Mutational analysis of a nanobody designed against flagellar biosynthetic protein FliR

The starting design is a 116-residue nanobody (VHH) that sits across strands and adjoining loops of its target, flagellar biosynthetic protein FliR from Pseudomonadota. All structures and binding outcomes described here are computed predictions, untested by experiment.

Target sequence, possibly a single domain: MRWIVLLMMGLAFNGQANAEGMLEYKLTIKGGHFFPETVEVPAGVKFKLLITNQGPGPEEFESYELKKESVMGEGVTRPMVFAPLKPGTYPFFGEFHPETAKGRIIAK

Starting nanobody: QLQLVESGGGLVQAGGSLRLSCTASGSVSLAGWFRQGPGKEREFVAYIDGVGGSAYYADSVKGRFTISRDNAKNTLYLQMNSLKSEDTAVYYCAAVPASYLDRLVWGKGTRVTVSS

Predicted structure:
Amino acid sequence: MRWIVLLMMGLAFNGQANAEGMLEYKLTIKGGHFFPETVEVPAGVKFKLLITNQGPGPEEFESYELKKESVMGEGVTRPMVFAPLKPGTYPFFGEFHPETAKGRIIAK
Amino acid sequence: QLQLVESGGGLVQAGGSLRLSCTASGSVSLAGWFRQGPGKEREFVAYIDGVGGSAYYADSVKGRFTISRDNAKNTLYLQMNSLKSEDTAVYYCAAVPASYLDRLVWGKGTRVTVSS
């Protein structure tokens, strides 16, 4: 029974566990757009985003509901750790390109 | 806490020019201008990075607006030429403190009205 549990880690399609067992998700900013626009995470589980701004110019990751904000210059990568989320959709955006720099975290 | 104070807004005729100023209470690493027109969401106008760094502009203002900074005075400028009625807005200065904070700090805004 204990051996089967290791095969379940592949179900987090966009996330990978780090050395401490925390799920990590990559989020790229390019040309005022987020890639991916939707980050799916397991509800109730702590996780980390690695956010890289490829530019050109600065951009921001901001979420009012998650109370997160970070401004990133071109080429900057910022790690952000998130507490476990209740199931739901959590919008985020960037102030430098507000019409295009939009996305959401979906916890399920 | 960093404070930003805008000045230089006012009434100007279409085709005219206006220069906005923003004085910071301390050093900033990235600074820019945003605006909010009547009934519209706030939008990006221009920013300048670092000490004498690169300037970036929204497409709607390219070739008409020029951003600059005077680091000795902790002051950011926006030179607005060939003004149009669609440039009517409250203009906000925003900046990232040079210290540990990586979030935008906002001024209270200065109103620009472009009459036809």
């Amino acid at each position: 029974m204990r051996w089967i549990v290791l095969l379940m880690m592949g179900l987090a399609f966009n996330g990978q566990a780090n050395a401490e067992g925390m799920l990590e998700y990559k989020l790229t900013i390019k040309g005022g757009h987020f890639f991916p626009e939707t980050v799916e995470v397991p509800a109730g589980v702590k996780f980390k985003l690695l956010i890289t701004n490829q530019g050109p110019g600065p951009e921001e990751f901001e979420s009012y509901e998650l109370k997160k904000e970070s401004v990133m210059g071109e080429g900057v990568t910022r790690p952000m750790v998130f507490a476990p989320l209740k199931p739901g959709t959590y919008p985020f955006f960037g102030e430098f390109h507000p019409e295009t720099a939009k996305g959401r975290i979906i916890a399920k | 806490q960093l404070q930003l104070v805008e000045s230089g807004g006012g009434l100007v005729q279409a085709g005219g020019s206006l220069r906005l100023s923003c004085t910071a209470s301390g050093s900033v690493s990235l600074a820019g201008w945003f605006r909010q027109g009547p009934g519209k969401e706030r939008e990006f106008v221009a920013y300048i990075d670092g000490v004498g760094g690169s300037a970036y502009y929204a497409d709607s203002v390219k070739g008409r607006f020029t951003i600059s900074r005077d680091n000795a005075k902790n002051t950011l400028y926006l030179q607005m030429n060939s003004l149009k009625s669609e440039d009517t807005a409250v203009y906000y200065c925003a900046a990232v403190p040079a210290s540990y904070l990586d979030r935008l700090v906002w001024g209270k805004g200065t109103r620009v009205t472009v009459s036809s």

Numbering is sequential along each chain and follows no antibody scheme. Binder D102 shares a backbone hydrogen bond with target V71, touches target S70 and forms a salt bridge with target R78. Binder V96 and L104 also rest against target V71, and L104 makes a backbone hydrogen bond to target E69. Binder L30, Y47 and Y56 cover the target loop at G57 and P58. Binder F34, F44, Y47 and W106 meet the target loop at E95 and F96, where binder R42 forms a salt bridge with E95. Each trial makes two mutations in the parent sequence, meaning the best nanobody so far.

In trial 1, L30Y with D102F is predicted to be neutral for binding, and neither is kept. Binder Y30 retains target P58 and also reaches G73. Binder F102 keeps the backbone bond to target V71, but loses target S70 and trades the salt bridge for packing against target R78. Gains and losses may cancel.

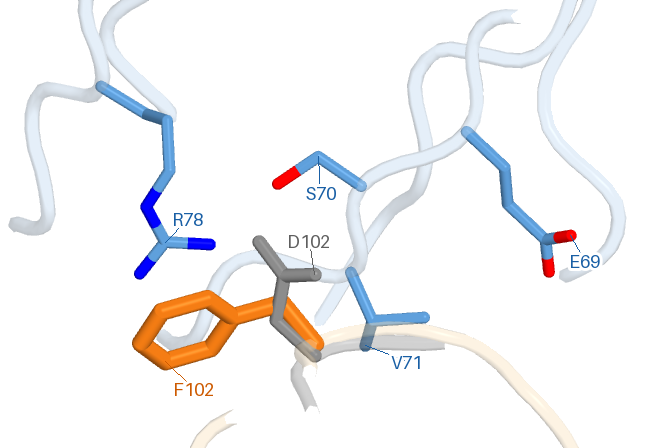
D102F is shown with the old side chain in gray, the new one in orange, and target E69, S70, V71 and R78 in blue. Only one of the repeated predictions is pictured each time, with dashes for its possible hydrogen bonds; the discussion ignores those that don't recur across predictions.

In trial 2, Y100P with D102G is predicted to reduce affinity relative to the parent sequence. The variant cannot be placed reliably, so its contacts are unknown. Binder Y100 has no steady target partner, but proline could distort its loop, while glycine removes the side chain that pairs with target R78.

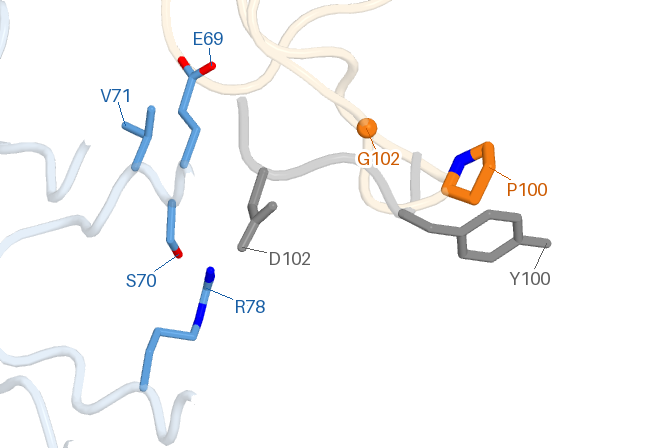
D102G and Y100P are overlaid on the parent pose near target E69, S70, V71 and R78.

The trial 3 binder, bearing Y47Q and L104F, greatly underperforms the parent sequence in predicted binding. Its position on the target is uncertain. Glutamine lacks the ring that lies against target G57, P58 and F96, and phenylalanine may fit poorly in leucine's place beside target V71.

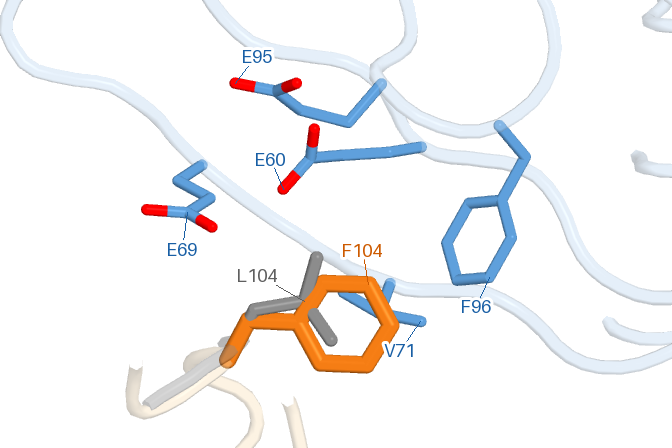
L104F is overlaid on the parent pose among target E69, V71, E95 and F96.

The trial 4 variant, Y56R with V96A, is expected to bind less well. No dependable complex emerges. Arginine replaces a flat ring beside target G57 with a flexible, charged chain, and alanine may be too short to preserve valine's hydrophobic contact with target V71.

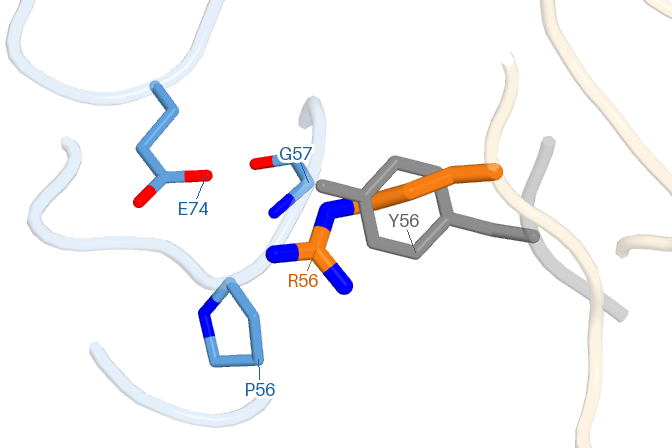
Y56R is shown beside target P56, G57 and E74.

In trial 5, Y56N with L104Y is a large step backward in predicted binding. The binding mode is unresolved. Asparagine offers less surface to target G57, while tyrosine brings bulk and a hydroxyl toward the nonpolar target V71, and either could contribute.

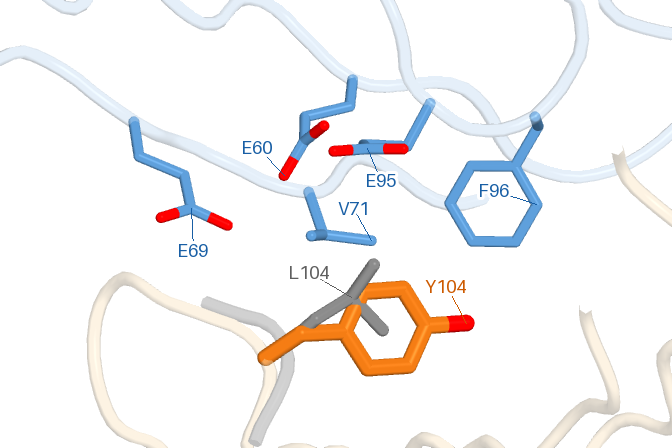
L104Y is overlaid on the parent pose near target E60, E69, V71 and E95.

For trial 6, the estimate is that Y47H with D102W diminishes binding. The new contacts cannot be assigned with confidence. Histidine is smaller and more polar than tyrosine and may cover target P58 and F96 less well, while tryptophan gives up the charge pairing with target R78 and may be too bulky there.

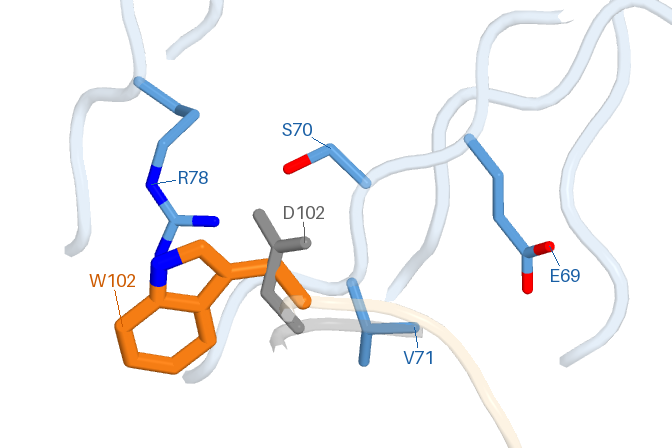
D102W is shown with target E69, S70, V71 and R78.

In trial 7, L30D with Y56P is predicted to be highly detrimental to binding. Both mutations affect residues facing target G57 and P58, and the variant finds no convincing placement. Aspartate puts a charge at a nonpolar contact, and proline removes a ring while possibly straining the binder backbone.

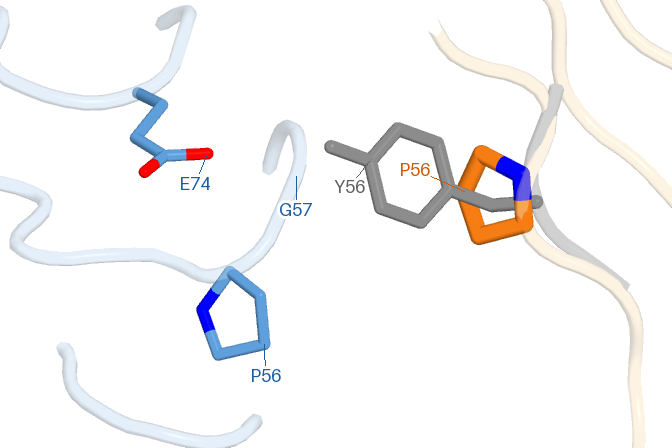
Y56P is overlaid on the parent pose beside target P56, G57 and E74.

In trial 8, L30Q with L104I is predicted to reduce affinity sharply. The bound geometry is uncertain. Glutamine makes the residue facing target P58 polar. Isoleucine stays hydrophobic but branches closer to the backbone, which might disturb the fit against target V71 or the hydrogen bond to target E69.

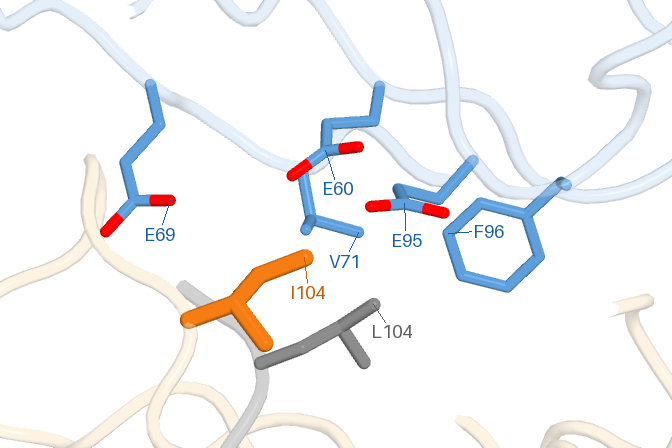
L104I is shown among target E69, V71, E95 and F96.

The trial 9 binder, bearing Y47W and D102F, outperforms the parent sequence in predicted binding and replaces it. Binder W47 gives up target G57 but retains P58 and F96, nonpolar rings that may suit its broad indole. Binder F102 keeps the backbone bond to target V71 and lies against target R78 without a salt bridge. The neutral result with D102F in trial 1 points toward W47, although neither mutation is tested alone.

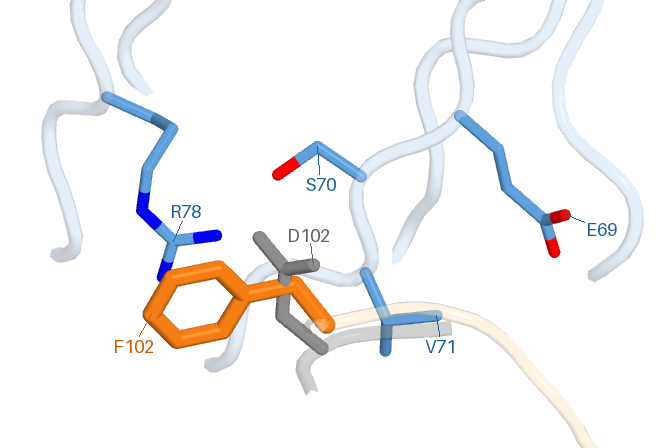
D102F is shown facing target E69, S70, V71 and R78.

The trial 10 variant, Y56W with F102V, is expected to bind less well than this new parent. Binder W56 contacts target G57 and P58, as Y56 now does. Binder V102 keeps the backbone bond but meets target S70 instead of R78, and binder L104 loses the contact it has in the parent with target E95. The reduced reach toward target R78 may matter.

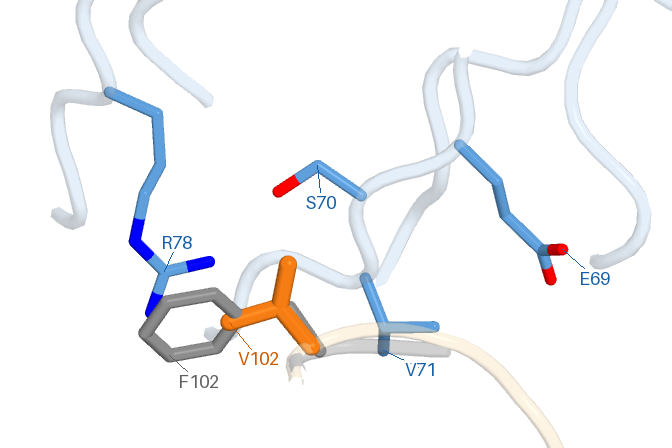
F102V is shown with target E69, S70, V71 and R78.

In trial 11, W47Y with F102A is a major setback in predicted binding. There is no trustworthy model of the complex. Because position 47 reverts, this variant is simply the starting design with alanine at 102, suggesting that a methyl group cannot replace a side chain that engages target R78.

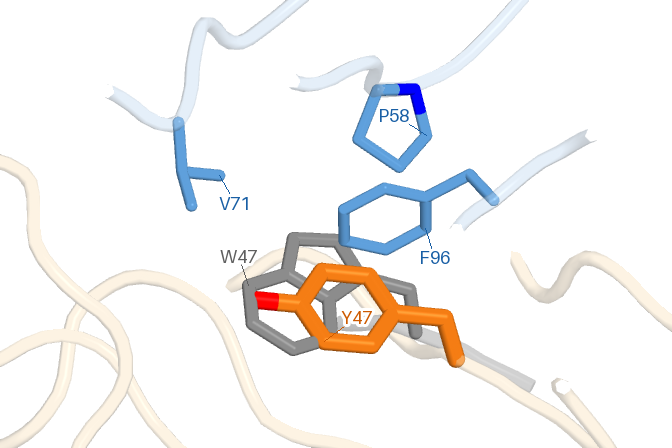
W47Y is shown beside target P58, V71 and F96.

For trial 12, Y56D with F102W is estimated to diminish binding. Binder W102 preserves the contacts with target V71 and R78, but binder D56 loses target G57 and P58. Binder W47 exchanges target F96 for G57, and binder L30 picks up target P58. These adjustments apparently fail to make up for the lost aromatic contacts.

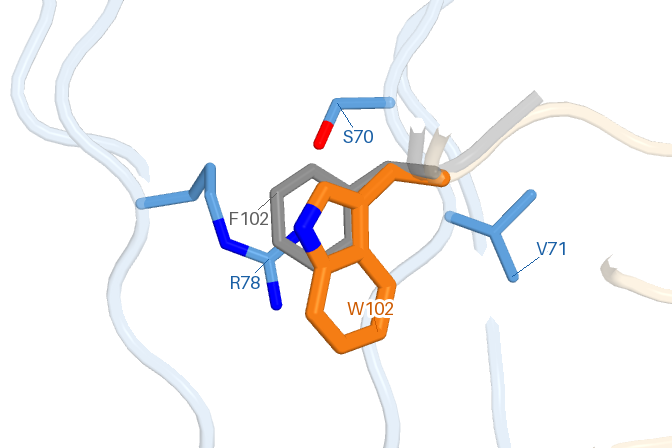
F102W is shown with target S70, V71 and R78.

In trial 13, V96K with F102W is computed to be severely detrimental to binding. The variant has no well-defined orientation on the target. Since binder W102 is compatible with a defined complex in trial 12, suspicion falls on the lysine, which would bring a charge against hydrophobic target V71.

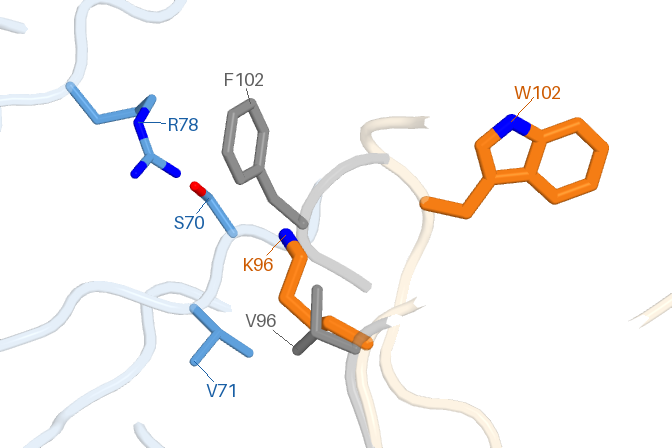
F102W and V96K are overlaid on the parent pose near target S70, V71 and R78.

In trial 14, R103I with L104V is predicted to reduce affinity substantially. In the parent, binder R103 lies along target E69, and binder L104 spans target V71 and E95. The variant's contacts are unresolved, but two shorter side chains, both branched near the backbone, may fail to cover that surface.

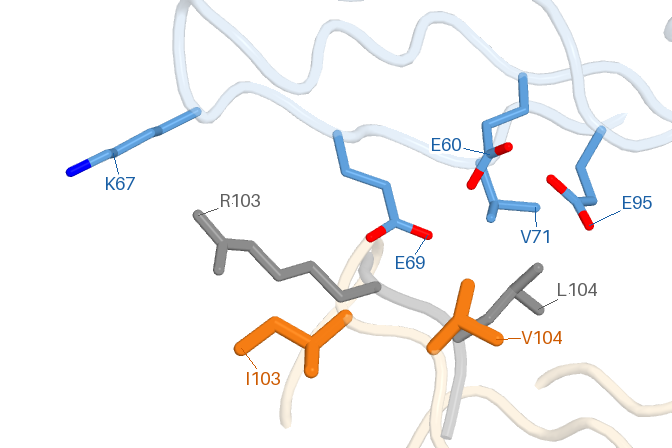
L104V and R103I are overlaid on the parent pose near target K67, E69, V71 and E95.

The trial 15 binder, bearing W47Y and Y56F, underperforms the parent sequence in modelled binding. Binder Y47 keeps target P58 but loses F96, and binder F56 keeps target G57 but loses P58. Both positions remain aromatic, so the decline may reflect the smaller side chains covering less of the two loops.

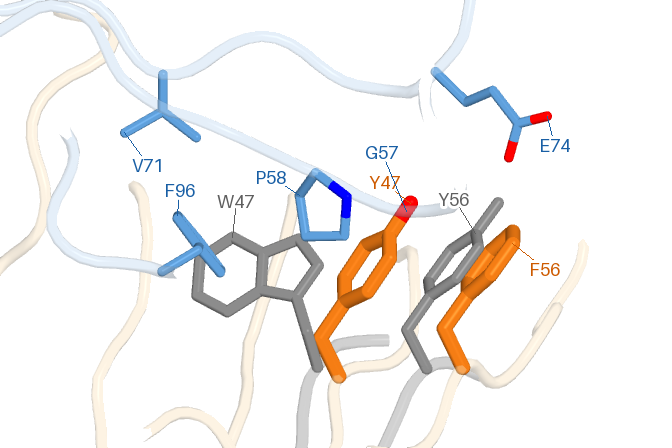
W47Y and Y56F are shown with target G57, P58, E74 and F96.

The trial 16 variant, L101G with R103Y, is expected to bind better and becomes the parent sequence. Binder position 101 has no lasting target contact before or after, and Y103 lies against target E69 as arginine does. Elsewhere, binder F102 gains target S70, and binder E41 is no longer close to the like-charged target E99. Glycine may let the loop settle more comfortably, but the two contributions cannot be separated.

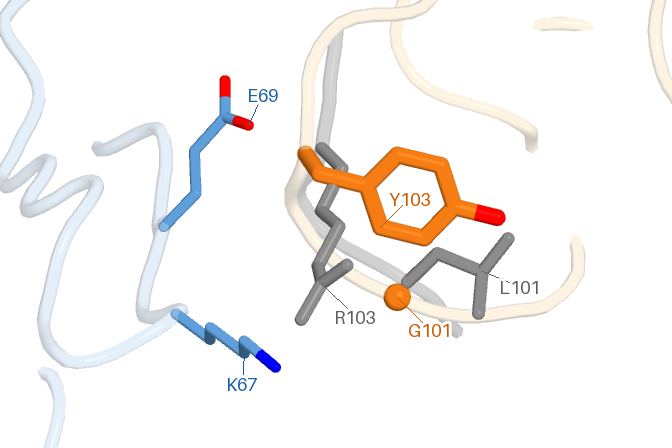
R103Y and L101G are shown with target K67 and E69.

In trial 17, W47Y with L104P is a step backward in predicted binding. The nanobody shifts on the target. Binder Y47 leaves target F96, adds target G57 and hydrogen bonds to the backbone of target E74. Binder P104 meets target E95 and F96 but loses V71 and the bond to E69, plausibly because proline has no amide hydrogen. Despite new contacts at target P56 and P58, binder R42 loses its salt bridge, binder F34 loses target E95, and binder F44 loses target F96.

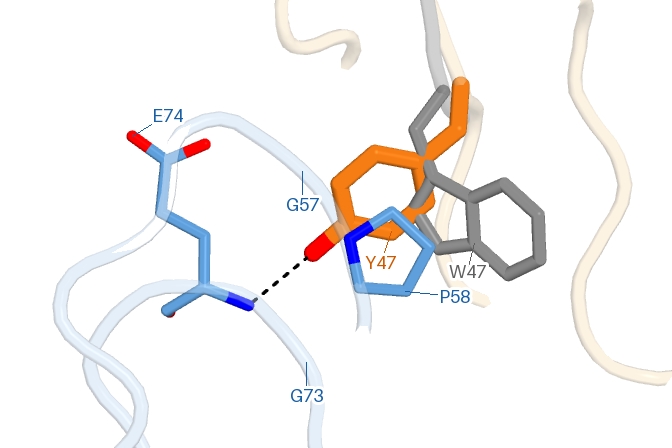
W47Y is shown near target G57, P58, G73 and E74, with the parent overlaid on the variant's pose.

For trial 18, L30M with Y103K is estimated to boost binding, and both mutations are carried forward. Binder L30 only grazes target V71 in the parent, whereas the longer, flexible M30 settles against it. Binder K103 retains the contact with target E69. Its positive charge may suit that acidic neighbor, although no salt bridge is seen, and either mutation could account for the gain.

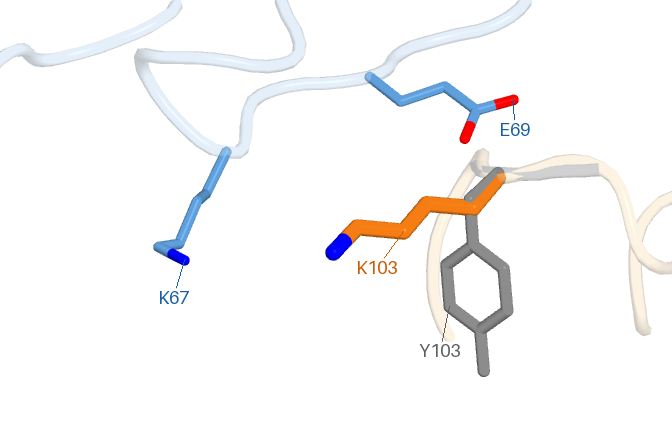
Y103K is shown beside target K67 and E69.

In trial 19, V96I with F102L is predicted to be strongly detrimental to binding. Binder I96 still meets target V71. Binder L102, however, loses target S70, R78 and the backbone bond, and only brushes target E69 and V71. Disengagement from this strand is the likelier cause, though isoleucine's extra bulk could help to bring it about.

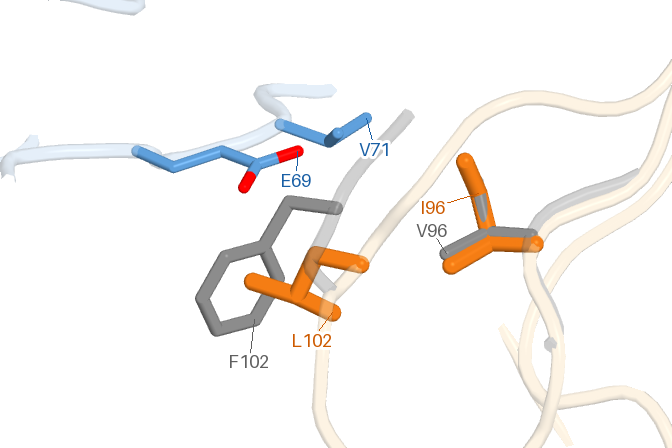
F102L and V96I are shown near target E69 and V71, with the parent overlaid on the variant's pose.

The best design overall is that of trial 18, carrying L30M, Y47W, L101G, D102F and R103K relative to the start. Its modelled interface is confident, and it is predicted to bind far better than the starting design.

Final nanobody: QLQLVESGGGLVQAGGSLRLSCTASGSVSMAGWFRQGPGKEREFVAWIDGVGGSAYYADSVKGRFTISRDNAKNTLYLQMNSLKSEDTAVYYCAAVPASYGFKLVWGKGTRVTVSS

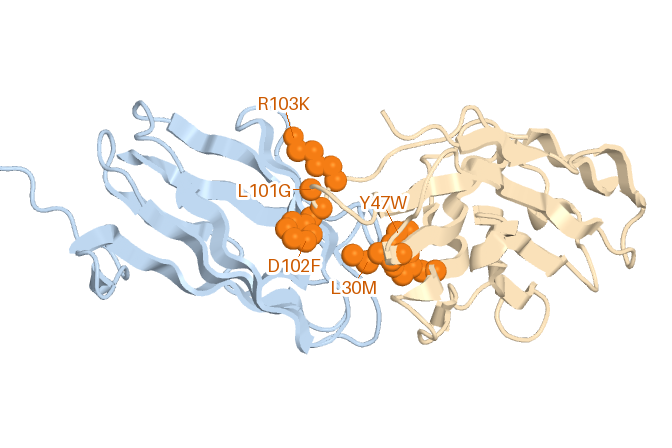
The final complex is shown with the target in pale blue, the binder in pale orange and side chains that differ from the start as orange spheres.

The predictions favor a binder that holds the target strand from E69 to V71 through backbone hydrogen bonds at binder positions 102 and 104, and surrounds target V71 with nonpolar side chains, here M30, V96 and L104. Phenylalanine is favored at binder 102, where it reaches target S70 and R78 without needing a salt bridge. Binder 103 accommodates long side chains against target E69, with lysine in the best design, and binder 101 accepts glycine.

On the neighboring loops, the predictions favor aromatic cover: binder W47 across target P58 and F96, binder Y56 against target G57 and P58 with a hydrogen bond to E74, and binder F34, F44 and W106 around target E95 and F96, supported by the salt bridge from binder R42. Binder E41 again lies near target E99 in the final complex, a possible repulsion left untested.

Because mutations come in pairs, individual preferences remain inferences. The predictions argue against replacing binder V96, L104 or Y56, even conservatively, against glutamine or aspartate at 30, against shrinking W47, and against exchanging F102 for a small or aliphatic residue or for tryptophan.